# Reading substitutions in a minibinder for an IclR-type helix-turn-helix protein

Target, an HTH iclR-type domain-containing protein from Pseudomonadota: MKQTALKPQDLLMAGRVAMATAGDSLTFATLAASLNLSASEAHASVQRGQASGLLVREFGELRANRVALMEFIVHGLKYAFPPVFGPVTTGCPTAGSAPPLAAAFAAADDLRVVWPDKDGTTRGIALCPLYPTVPEAARRDRRLYEVMALIDAIRAGASRERELAHQHLPRYFA

Starting binder, 67 residues: SDLERLERALRELEESFERFKQYVQLWEEDAEDDAQSERIREYKEQQERNFEQYIEQIEREIERLRQ

Structure prediction before any mutation:
Amino acid sequence: MKQTALKPQDLLMAGRVAMATAGDSLTFATLAASLNLSASEAHASVQRGQASGLLVREFGELRANRVALMEFIVHGLKYAFPPVFGPVTTGCPTAGSAPPLAAAFAAADDLRVVWPDKDGTTRGIALCPLYPTVPEAARRDRRLYEVMALIDAIRAGASRERELAHQHLPRYFA
Amino acid sequence: SDLERLERALRELEESFERFKQYVQLWEEDAEDDAQSERIREYKEQQERNFEQYIEQIEREIERLRQ
Repeated sequence: MKQTALKPQDLLMAGRVAMATAGDSLTFATLAASLNLSASEAHASVQRGQASGLLVREFGELRANRVALMEFIVHGLKYAFPPVFGPVTTGCPTAGSAPPLAAAFAAADDLRVVWPDKDGTTRGIALCPLYPTVPEAARRDRRLYEVMALIDAIRAGASRERELAHQHLPRYFA
Repeated sequence: SDLERLERALRELEESFERFKQYVQLWEEDAEDDAQSERIREYKEQQERNFEQYIEQIEREIERLRQ
């Protein structure tokens, strides 16, 4: 068996686990539903997260290693899963075009950045999501949306956008 | 010129489409089961249609300017 490497959806999983509060249920079924993953995909993703050190199980509970997760997002993610930009399209704002960073860039006349999304209403430069289930998952969970947008700002953004995203993102990890 | 700008935009768009196709292939190869593959395929098909429509729009404008 080959060594298991992290996959893009594992960042979605680790982020979701890192956000969890005492009221959240972190079963494979609830994680799969939250992230719009199949049960097999969610199970495999948790296993890869544990093998890589981004997730740990303590006293039977799944938890994120927040320090390791932040280190990977800030320093490694754009090299492991580089951003892919596409044409101007209709979609859902991400990166610096989404909350919480959008207010910091609101006065600029820059073209916005969006995940392509059939249910979206914003025109902007397409940024392929980290994984294809992100736009739907983000539509259903506002805090997950904000986390995924901050991750995109770090992965795809220029210096100021990256720095602001780095400052905001830890506030979302419980 | 307008024509040169559109020709450059078309070339860049076609390059982005090729990168998108490669990225989607990696997601498809990586799927754990058919249910996950279906989610990826739905997104892929929507985005391929979007790329193709925008390419056609630019190609028509280029043709118009060359007349």

The binder is a pair of helices joined by a loop. Its site on the target includes a strand bearing Gly86 and Pro87, nearby Pro116, and the loop from Cys128 to Pro132, with Lys7 and Glu41 toward one end. Every structure and outcome here comes from calculation rather than experiment.

Each round alters the current lead, the best design so far. Substituted positions always belong to the binder.

## 1. D30M

Asp30, in the first helix, forms a salt bridge with the target's Lys7. What does methionine do here?

Prediction: The variant comes out about level, and the starting design remains the current lead. Met30 lies against the target's Lys7 and Pro8, so nonpolar contact may offset the lost charge pair.

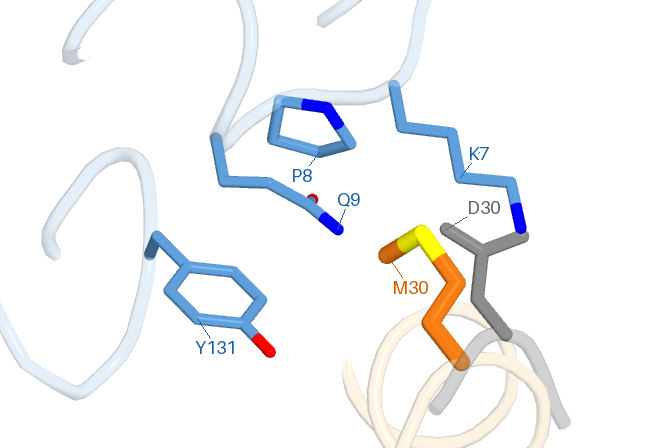
D30M near the target's Lys7, Pro8, Gln9 and Tyr131, with the old side chain gray, the new one orange and target residues blue. Here and below, any dashes link polar atoms that lie close in one sampled model; the text counts only contacts that most of the models share.

## 2. E14R

Glu14, in the first helix, has no lasting contact with the target. Does reversing its charge matter?

Prediction: The two designs finish roughly even, and Glu14 stays. Arg14 also makes no steady contact, which probably explains the tie.

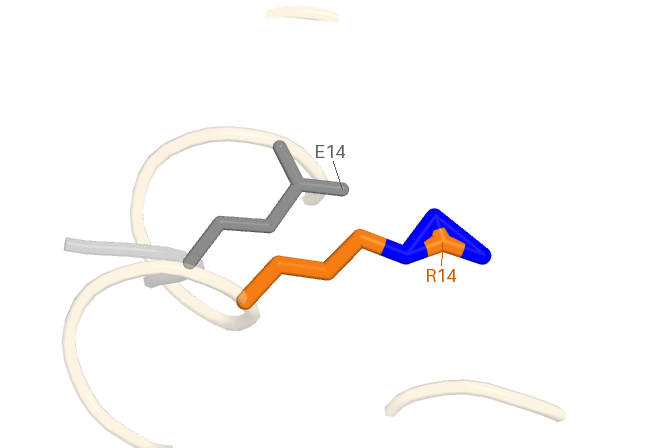
E14R, with no target residue close enough to draw.

## 3. Q36M

Gln36, in the second helix, touches the target's Leu37 and Glu41 and hydrogen-bonds to Tyr131 and the Ser38 backbone. How does methionine compare?

Prediction: Q36M comes out far ahead and becomes the current lead. Met36 gives up those hydrogen bonds and settles against the target's Tyr131 and Thr133. A flexible, nonpolar chain appears to suit this surface better than an amide, which must shed water to bind.

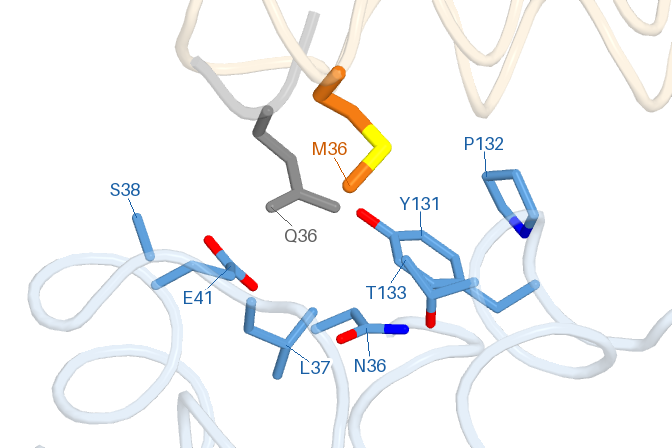
Q36M among the target's Leu37, Ser38, Glu41, Tyr131 and Thr133.

## 4. M36W

Met36 rests on the target's Tyr131 and Thr133. What happens with tryptophan?

Prediction: This design falls far behind, so Met36 stays. Trp36 touches the target's Tyr131, Pro132 and Thr133 and hydrogen-bonds to Tyr131, but the binder's Ile40 loses Pro132. The large, rigid ring may disturb neighboring packing.

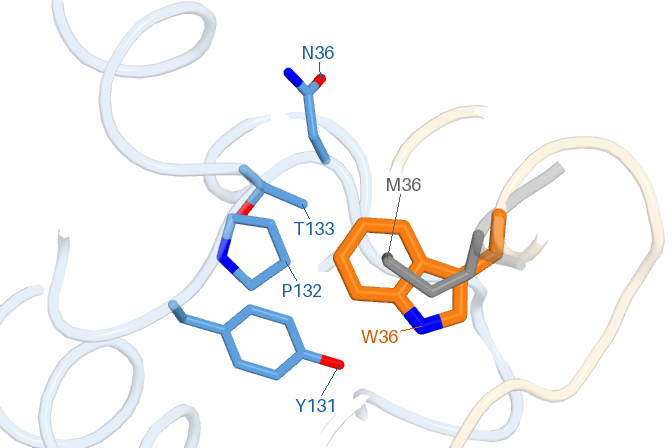
M36W beside the target's Tyr131, Pro132 and Thr133.

## 5. Y43F

Tyr43, in the second helix, contacts the target's Pro116, Cys128 and Pro129. What follows from removing its hydroxyl?

Prediction: Y43F comes out ahead and joins Q36M in the current lead. Phe43 keeps the same partners. The hydroxyl has no evident hydrogen bond to the target, so a plain ring likely fits this nonpolar patch at a lower cost in lost hydration.

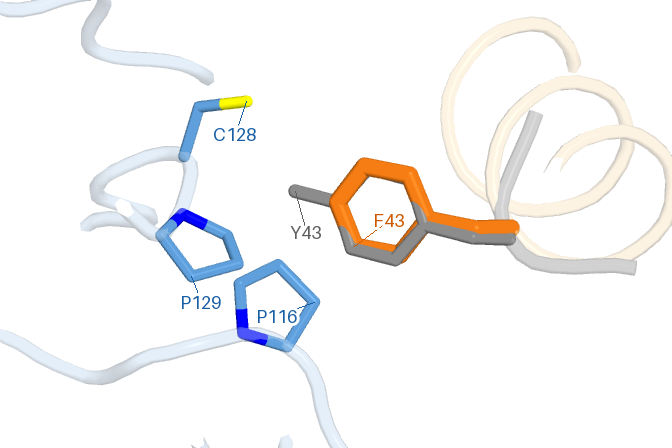
Y43F with the target's Pro116, Cys128 and Pro129.

## 6. Y54M

Tyr54, farther along the second helix, leans on the target's Pro87. How does methionine fare?

Prediction: Neither design pulls ahead, and Tyr54 is kept. Met54 still reaches Pro87, suggesting that a ring is optional here, although the binder's Leu13 loses that proline and its Asn50 loses a hydrogen bond to the target's Val88 backbone.

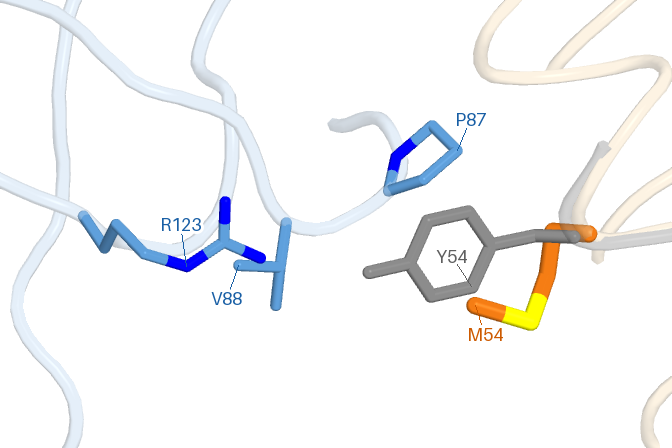
Y54M near the target's Pro87, Val88 and Arg123.

## 7. F51I

Phe51, in the second helix, covers the target's Gly86 and Pro87. What is the effect of isoleucine?

Prediction: The variant comes out far behind, and Phe51 stays. Ile51 touches Pro87 but misses Gly86. Glycine leaves the backbone accessible, and a flat ring can probably lie on it in a way that a branched chain cannot.

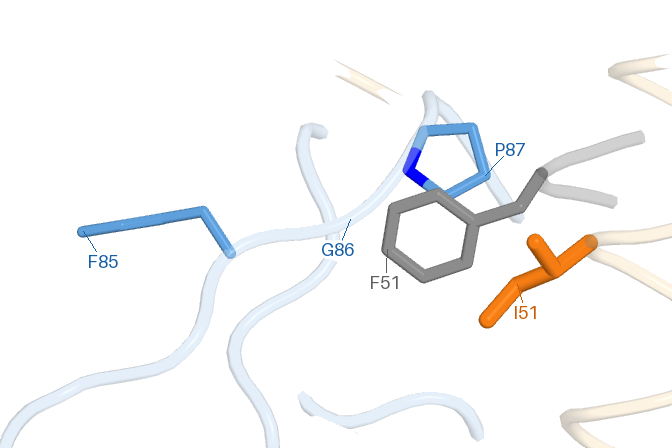
F51I at the target's Phe85, Gly86 and Pro87.

## 8. I58L

Ile58, late in the second helix, makes no steady target contact. Does leucine change anything?

Prediction: The result is about even, leaving the current lead in place. Leu58 stays off the target too, and the helix seems to tolerate either isomer.

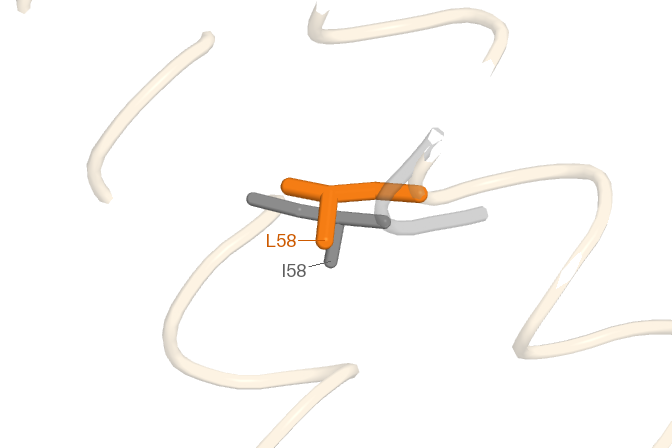
I58L, with no target residue within drawing range.

## 9. F51K

Phe51 lies across the target's Gly86 and Pro87. How does lysine compare?

Prediction: F51K trails by a wide margin and is dropped. Lys51 only grazes Pro87, while the binder's Asn50 trades its hydrogen bond to the target's Val88 backbone for one to Thr89. A slender, charged chain is probably a poor cover for this uncharged surface.

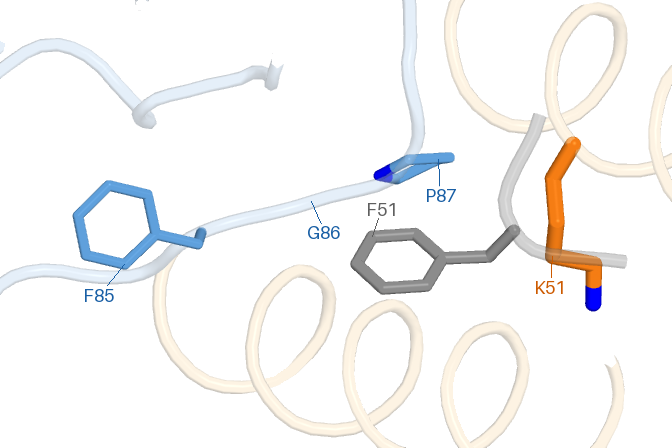
F51K beside the target's Phe85, Gly86 and Pro87.

## 10. F51M

With Phe51 still on the target's Gly86 and Pro87, what does methionine do?

Prediction: It comes out far behind, so phenylalanine remains. Met51 reaches only Pro87, which the binder's Leu13 no longer touches. All three replacements lose Gly86, suggesting that the ring's shape matters beyond its hydrophobicity.

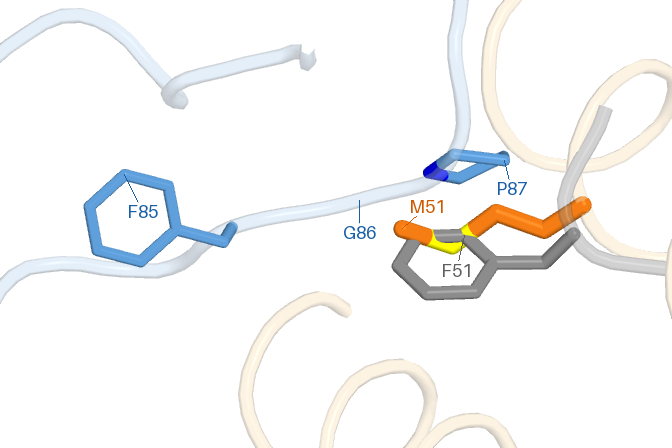
F51M near the target's Phe85, Gly86 and Pro87.

## 11. A9L

Ala9, early in the first helix, has no lasting target partner. Does a larger side chain make a difference?

Prediction: The designs are about level, and Ala9 stays. Leu9 finds no steady contact either, so its extra surface apparently adds nothing to the interface.

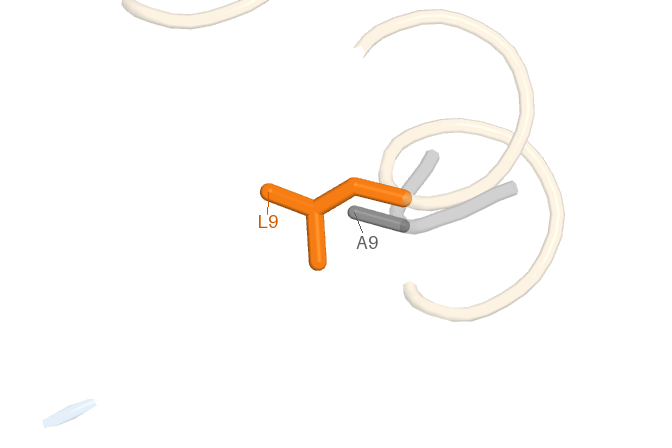
A9L, with no target residue near enough to show.

## 12. M36Q

In the current lead, Met36 contacts the target's Tyr131, Pro132 and Thr133. How does glutamine fare now that the binder carries Phe43?

Prediction: Glutamine comes out behind, and Met36 is retained. Gln36 hydrogen-bonds to Tyr131 but loses the packing. As in round 3, nonpolar coverage seems worth more here than a hydrogen bond.

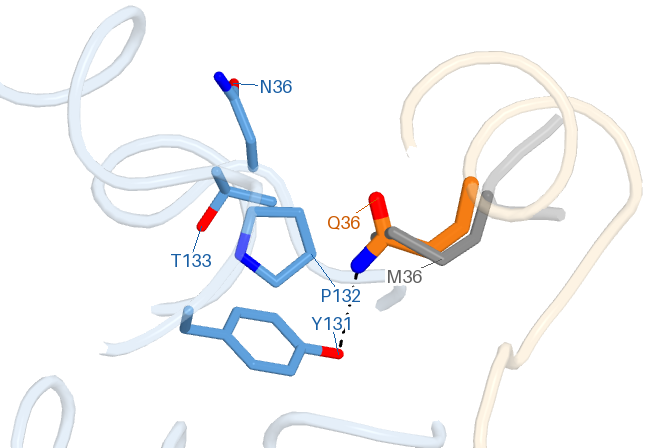
M36Q with the target's Tyr131, Pro132 and Thr133.

## 13. R19H

Arg19, in the first helix, touches the target's Val84. What happens with histidine?

Prediction: The comparison is roughly a tie, so Arg19 stays. His19 also touches Val84, suggesting that this contact needs neither arginine's length nor its full charge.

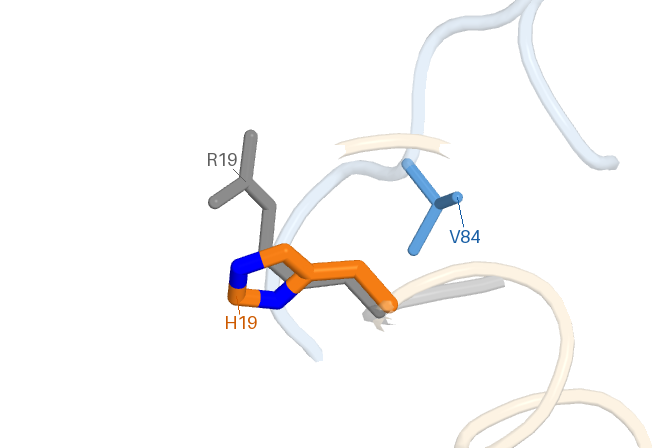
R19H next to the target's Val84.

## 14. Q47K

Gln47, in the second helix, rests on the target's Pro116. What is the effect of lysine?

Prediction: Q47K comes out far behind and is set aside. Lys47 still touches Pro116, so the contacts do not explain the drop. One possibility is the cost of partly burying a charge without a partner.

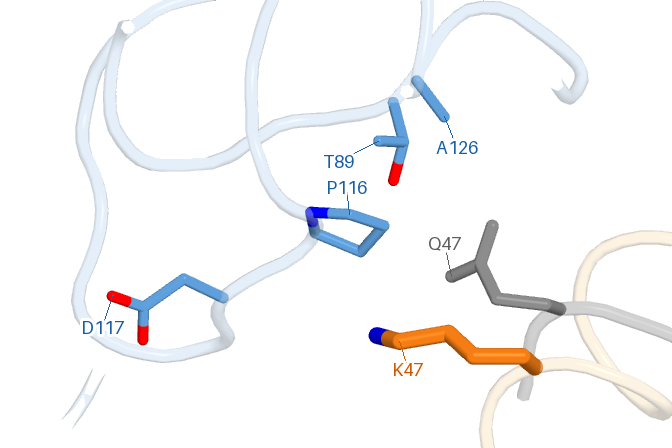
Q47K among the target's Thr89, Pro116, Asp117 and Ala126.

## 15. Y23M

Tyr23, in the first helix, contacts the target's Val84 and Cys128 and hydrogen-bonds to the Leu130 backbone. How does methionine compare?

Prediction: Y23M comes out ahead and becomes the current lead. Met23 keeps Val84 and Cys128 but gives up the hydrogen bond, and the binder's Trp27 loses Cys128. The contacts alone do not account for the gain, though a flexible chain may fit this nonpolar spot with less strain.

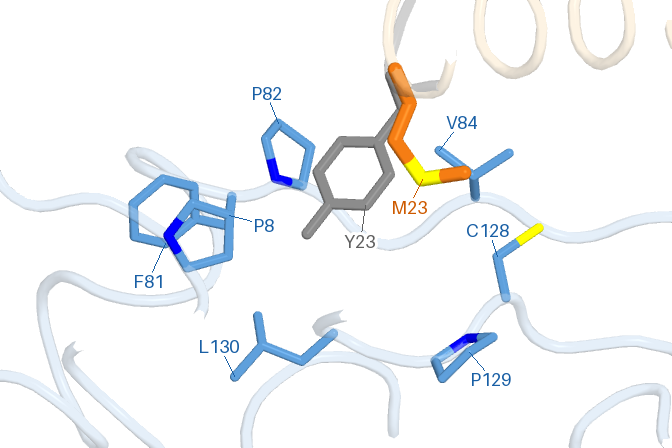
Y23M near the target's Val84, Cys128, Pro129 and Leu130.

## The resulting design

The best design overall carries Y23M/Q36M/Y43F. It comes out far ahead of the start in the prediction, with a confidently modelled interface.

Final binder: SDLERLERALRELEESFERFKQMVQLWEEDAEDDAMSERIREFKEQQERNFEQYIEQIEREIERLRQ

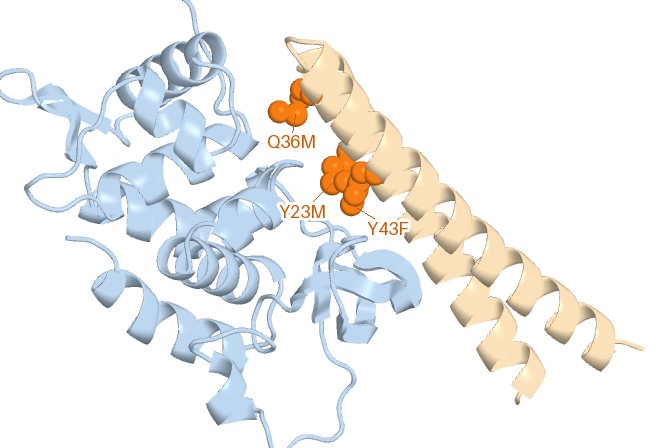
The final complex, with the target pale blue, the binder pale orange and the side chains that differ from the start as orange spheres.

## What this target wants

The predictions favor close nonpolar packing along the target's Cys128 to Thr133 stretch and its Gly86 and Pro87 strand. In the binder, that means flexible methionines at 23 and 36, a ring without a hydroxyl at 43, and phenylalanine at 51. The binder's Leu13, Phe20, Trp27 and Ile40 add modelled packing, while Arg39 pairs with the target's Glu136 and Asn50 hydrogen-bonds to its Val88 backbone, though none of these binder positions is tested.

The substitutions tried at binder positions 9, 14, 19, 30, 54 and 58 make little computed difference. The predictions argue against tryptophan or glutamine at 36, lysine in place of Gln47, and isoleucine, lysine or methionine in place of Phe51.